The target is a bacterial SnoaL-like domain-containing protein.

Target sequence: MSTEQLMQRFAAALETDISILKELCSENCKLWHSNDNVWMEQRPALEAFMVAQQAGMIPKFDEVRTMATANGFLAQTSLTMPKIGKIHALQLMTVKDGRISSIEEYIGPEMDLAARLAEA

Starting nanobody, numbered sequentially along the chain: QVQLQESGGGLVQPGGSLRLSCAASGSIGVIYEMGWYRQAPGKQREQVATINLLGITNYADSVKGRFTISRDNAKNTVYLQMNSLKPEDTAVYYCNAKSTLVLFTILDSWGQGTQVTVSS

In silico complex, binder last:
Amino acid sequence: MSTEQLMQRFAAALETDISILKELCSENCKLWHSNDNVWMEQRPALEAFMVAQQAGMIPKFDEVRTMATANGFLAQTSLTMPKIGKIHALQLMTVKDGRISSIEEYIGPEMDLAARLAEA
Amino acid sequence: QVQLQESGGGLVQPGGSLRLSCAASGSIGVIYEMGWYRQAPGKQREQVATINLLGITNYADSVKGRFTISRDNAKNTVYLQMNSLKPEDTAVYYCNAKSTLVLFTILDSWGQGTQVTVSS
């Protein structure tokens, strides 16, 4: 599967059925998060999101953009969560043999940085 | 942040019953699984029971048939009905909540624990 086809199917899955990513990702896809700097297996995180989506608890994404990179593609995803507000995230996907082999997720909640620094 | 408030622990005679409850507040993301873990002195923390948003449960072999986990998704509250209690069930019981934010970010939250003592 080409990177452009992966990008298109990835974006569609977010709005319809995230379980499609089982097909787009390699079985041993690795996942890294900016919040804890830890690598893990991607499948458990995908299954968590699937449960939440099946339960009707995932709001619509405010923004989904994708762009090709040298080794795969980048997705920019933004979501508004109750009580938290808007979260802007990036997922850097590495593509190998026509499948997503790793995902690095950077998460950035909207915040008033000046106010937060004044509290320190 | 998710804050977990536990209640229902105490001292009970062998064969007795207790009901633990745990309410999650200040939710960040979607809490897709909640559960109970326990730790006896000198032992590692072990899973007792878990339940997800779809009602799927898992139990440790040592508590099957005696303990029942249930969840009120609207209140983000989990309950553990503990029947036929044995001295071996004596431990600090911890509530756990697992949540997902944007696509793949998973957070793991723990309560302070509630003591359960089964003694004559």

Every structure and outcome here is a model's prediction, and none has been measured.

## Step 1: Y32K+I106V

The binder's Y32 (CDR1) rests on target A48, and its I106 (CDR3) on target A45. Against the starting design, our baseline, Y32K+I106V is predicted to bind far worse. The variant cannot be placed reliably. A charge beside the nonpolar helix face or a shorter side chain at 106 could be responsible.

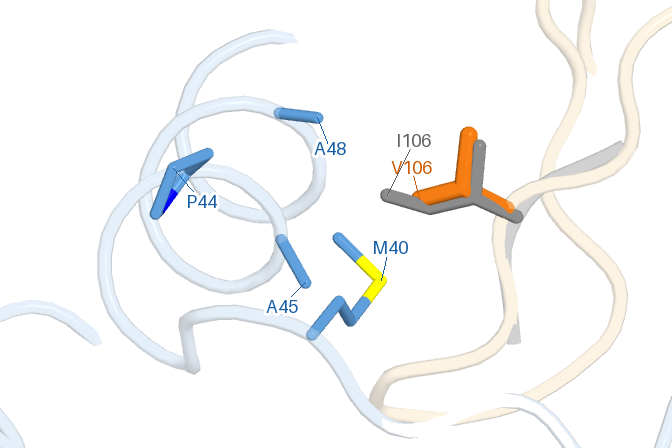
I106V near target M40, A45 and A48, with the old side chain gray, the new one orange and the target blue. These views use one predicted model apiece and draw its polar contacts as dashes; the discussion ignores those that don't recur across predictions.

## Step 2: L54I+L103Y

In CDR2, L54 lies against target V51, Q54 and A55, while CDR3's L103 sits among target F10, L14, I18, F49 and Q91. Predicted engagement drops sharply with L54I+L103Y. I54 keeps only Q54. Y103 shifts toward target F61, T77, L79 and A89, hydrogen bonding to T77 and H33, and binder F104 loses its backbone bond to target E105. Tyrosine may be too bulky for leucine's niche, though either replacement could be costly.

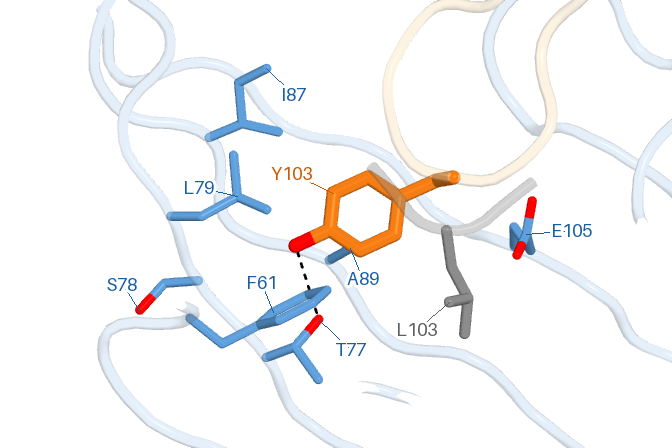
L103Y with target F61, T77, L79 and A89.

## Step 3: T100S+L103V

This step shrinks both L103 in its hydrophobic niche and T100, a CDR3 residue that grazes target A48, F49 and A52. The modelled hold becomes much looser. S100 remains marginal, and V103 reaches only target L14 and F61. Valine probably underfills the niche, although serine's share is unknown.

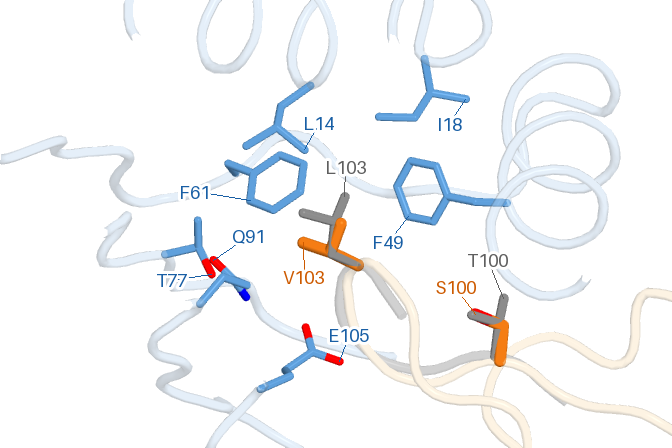
L103V, made with T100S, near target L14, F49, F61 and Q91.

## Step 4: N52I

The binder's N52, in CDR2, leans on target V51. The N52I variant is expected to lose much of its affinity. I52 makes no lasting target contact, despite being more hydrophobic. Asparagine may fit better or help shape the loop.

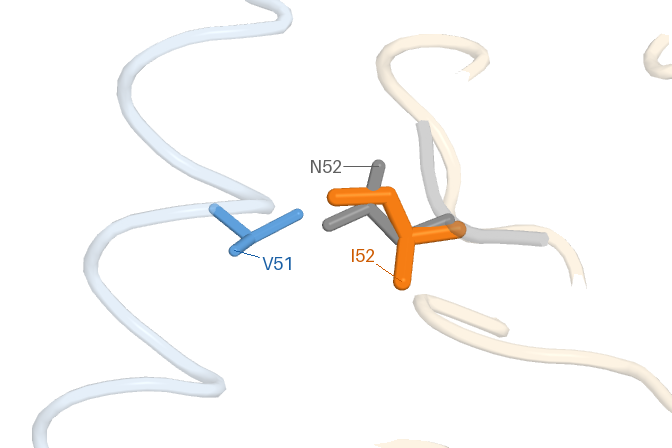
N52I beside target V51.

## Step 5: L53W+L101K

CDR2's L53 touches target A55, and CDR3's L101 skims target I84, I87 and I107. Versus the baseline, L53W+L101K is predicted to bind far worse. No dependable complex emerges, so I can only suggest that tryptophan crowds the helix or that lysine suits its isoleucine neighbors poorly.

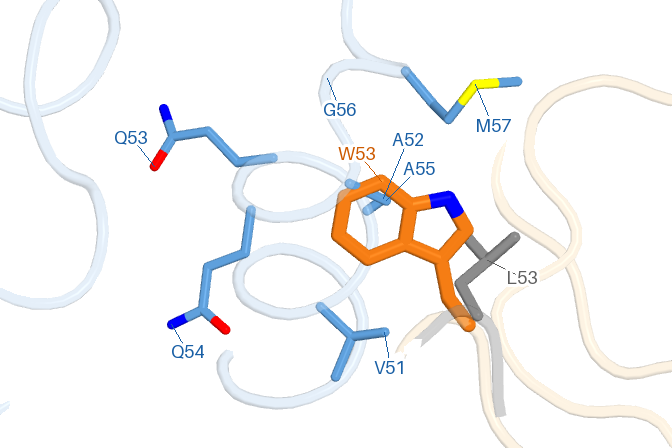
L53W laid onto the earlier design's pose, near target V51, A55 and M57.

## Step 6: G29A+Y32R

Both replacements are in CDR1, where G29 brushes target M81 and I84, and Y32 covers target A48. Computed engagement falls steeply, and the binding pose becomes uncertain. As in step 1, position 32 has acquired a positive charge, but losing glycine's flexibility could also matter.

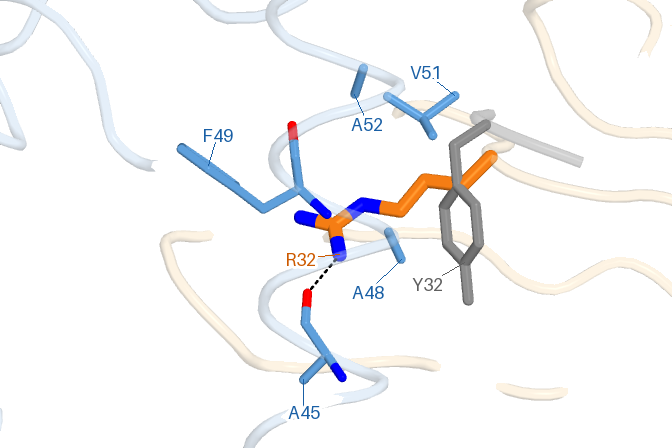
Y32R near target A48, V51 and A52.

## Step 7: V30A+Y32F

CDR1's V30 contacts target A52 and M57, and Y32 contacts target A48. With V30A+Y32F, the predicted hold is much looser. F32 still meets A48, whereas A30 hardly reaches the target. Lost packing at 30 is a plausible cause, but the missing tyrosine hydroxyl cannot be excluded.

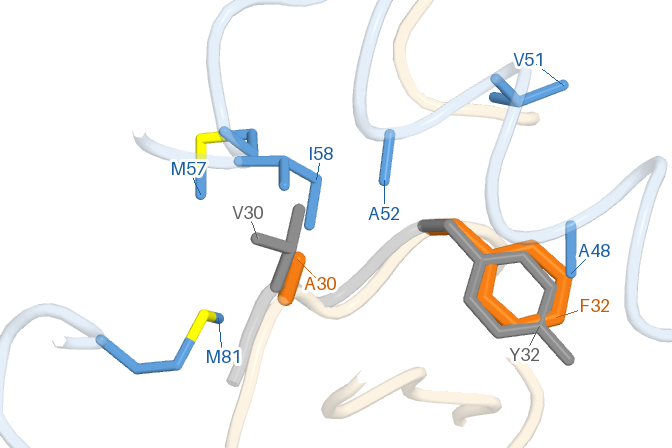
V30A+Y32F with target A48, A52 and M57.

## Step 8: F104I

CDR3's F104 nestles among target L21, L31, A45, L46, I103 and E105, with backbone hydrogen bonds to H33 and E105. F104I is expected to lose a great deal of affinity. The bonds survive, but the side chain touches only L31 and I103. This pocket seems to need the ring's reach across from the strands to the helices.

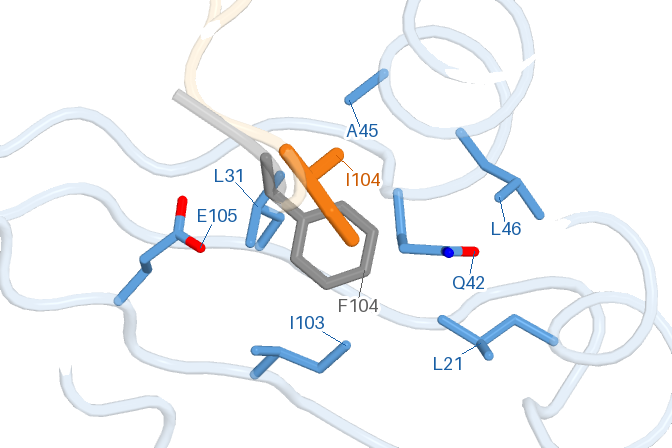
F104I among target L21, L31, L46 and I103.

## Step 9: I106L

The binder's I106 rests on target A45. Compared with the baseline, I106L is predicted to bind better. L106 keeps A45 and adds target M40. Leucine branches farther from the backbone, which probably lets it bridge these nonpolar residues. This variant becomes the baseline.

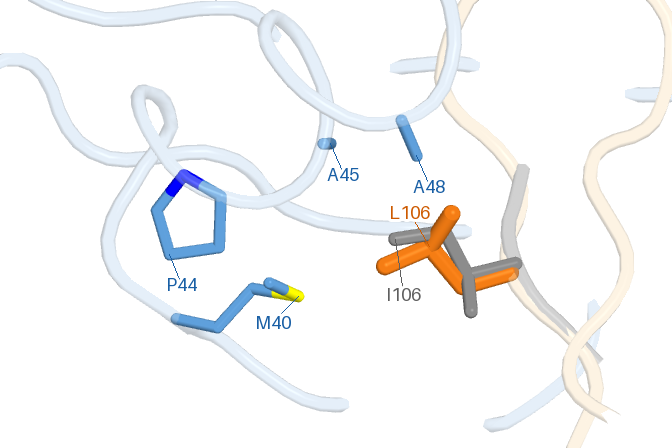
I106L with target M40 and A45.

## Step 10: T100I+L106P

The binder's T100 lies just at the edge of target A48, F49, A52 and M81, while L106 spans target M40 and A45. Modelled engagement weakens with T100I+L106P. I100 settles against A48 and F49, but P106 trades leucine's partners for target H33, and binder V30 leaves target A52. Losing the M40 to A45 bridge may outweigh any benefit at 100. The baseline stands.

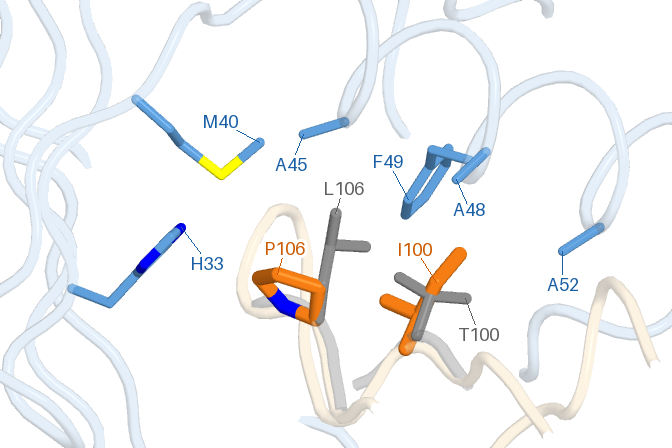
L106P+T100I with target H33, M40, A45, A48 and F49.

## Step 11: T100I+L107F

The loosely contacting T100 is again replaced, now along with CDR3's L107, which grazes target N35. The predicted hold tightens. I100 again meets target A48 and F49, F107 stays peripheral, and binder L103 gains a backbone bond to target E105. Isoleucine's nonpolar fit is the likelier explanation, though neither replacement is tested alone. Both join the baseline.

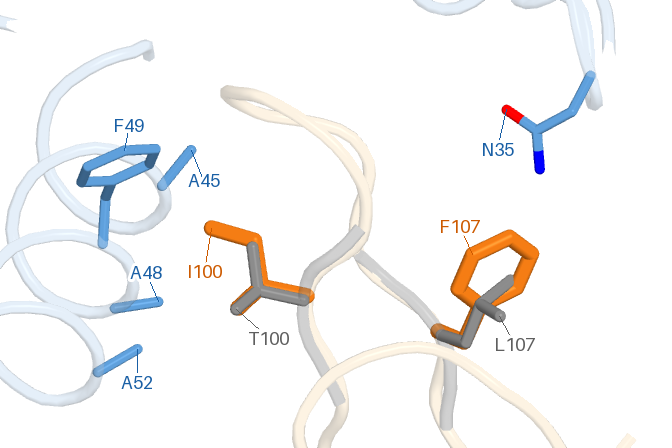
T100I+L107F with target N35, A48 and F49.

## Step 12: L54F

The binder's L54 lies along target V51, Q54 and A55. The L54F variant is expected to lose affinity by a wide margin. F54 has the same partners, while target V51 exchanges binder N52 for L53. The ring may disturb CDR2's seating, but these contacts hardly explain so large a loss.

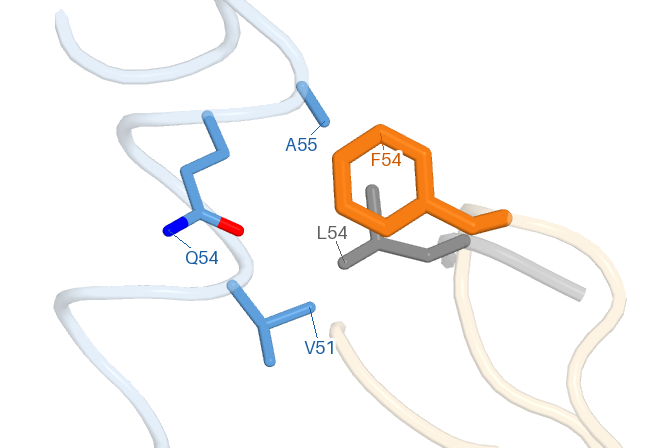
L54F against target V51, Q54 and A55.

## Step 13: G29I

The binder's G29 only skims target M81 and I84. Versus the baseline, G29I is predicted to bind about equally well. I29 reaches I84, but binder V30 loses target A52, so the changes may cancel. G29 stays.

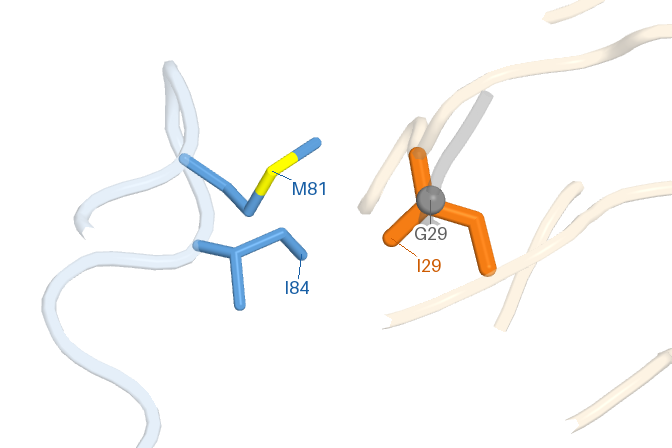
G29I near target M81 and I84.

## Step 14: V30I+V102P

The binder's V30 touches target A52 and M57, and CDR3's V102 touches target L79, I87 and A89. Computed engagement strengthens with V30I+V102P. I30 adds target I58 and M81, while P102 keeps only L79. Binder I28, L103 and F104 pick up target I84, T77 and F49, respectively, though binder T105 leaves target I107. Isoleucine may fill the patch better and proline may steady the loop, but their effects cannot be separated. Both enter the baseline.

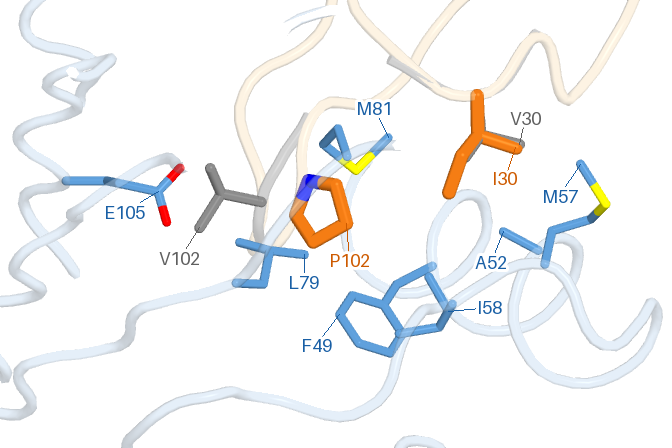
V102P+V30I with target A52, M57, I58, L79 and M81.

## Step 15: I100Y+T105V

The binder's I100 sits on target A48 and F49, and CDR3's T105 hydrogen bonds to target E105 through both backbone and side chain. With I100Y+T105V, the modelled hold loosens. Y100 adds target A52, and V105 touches target H33 and I107 but loses the bonds. Binder I30 also leaves target I58, and binder L103 leaves F10. Removing the glutamate's hydroxyl partner probably hurts, and tyrosine's bulk may contribute. Neither is kept.

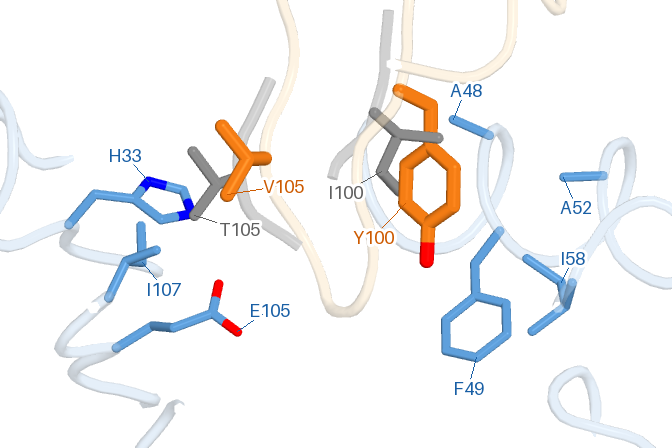
I100Y+T105V with target H33, A48, F49 and E105.

## Step 16: Y32N

The binder's Y32 still rests on target A48. Y32N is expected to give up much of the baseline's affinity. N32 touches both A48 and target V51, so a simple loss of partners is not the explanation. A small amide probably covers this nonpolar surface less well than a ring.

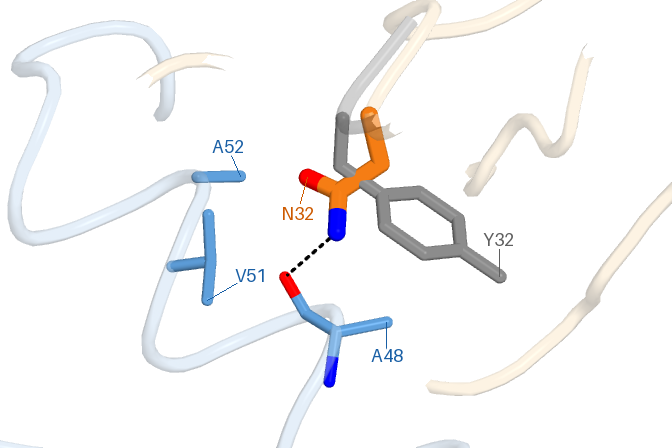
Y32N beside target A48 and V51.

## Step 17: L54S+L103N

The binder's L54 contacts target V51, Q54 and A55. Its L103 is now surrounded by target F10, L14, F49, F61, T77 and Q91, with a backbone bond to E105. Versus the baseline, L54S+L103N is predicted to bind far worse. The model finds no trustworthy placement. Both replacements put small polar groups into largely hydrophobic surroundings, and either could be to blame.

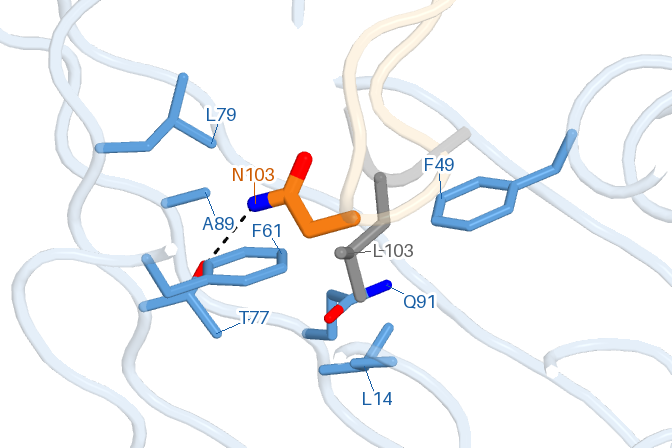
L103N near target L14, F49, F61 and Q91.

## What the predictions favor

The best design is the step 14 baseline, carrying V30I+T100I+V102P+I106L+L107F. Its interface is modelled with confidence, and it is predicted to bind far better than the start.

Final sequence: QVQLQESGGGLVQPGGSLRLSCAASGSIGIIYEMGWYRQAPGKQREQVATINLLGITNYADSVKGRFTISRDNAKNTVYLQMNSLKPEDTAVYYCNAKSILPLFTLFDSWGQGTQVTVSS

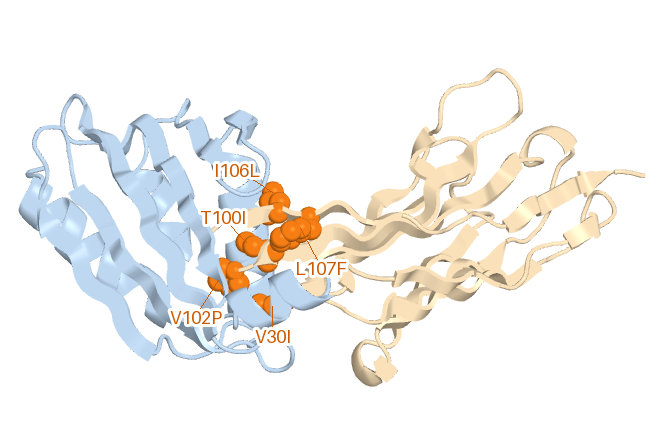
The final complex, with the target pale blue, the binder pale orange and side chains that differ from the start as orange spheres.

The predictions favor a hydrophobic CDR3 anchored by hydrogen bonds to target H33 and E105. At its center, binder position 104 wants an aromatic ring, 103 appears to suit leucine, and 105 appears to need threonine's hydroxyl. Around that core, leucine at 106 bridges target M40 and A45. Isoleucines at binder 30 and 100 cover nonpolar patches, although they arrive paired with P102 and F107, respectively.

Along the target helix from A48 to A55, the models favor keeping binder Y32, N52, L53 and L54. Avoid shrinking the core side chains, putting charged or small polar residues on hydrophobic patches, or using proline at 106. Extra hydrophobicity alone is not enough: N52I and L54F both cost predicted affinity, so shape seems to matter as well.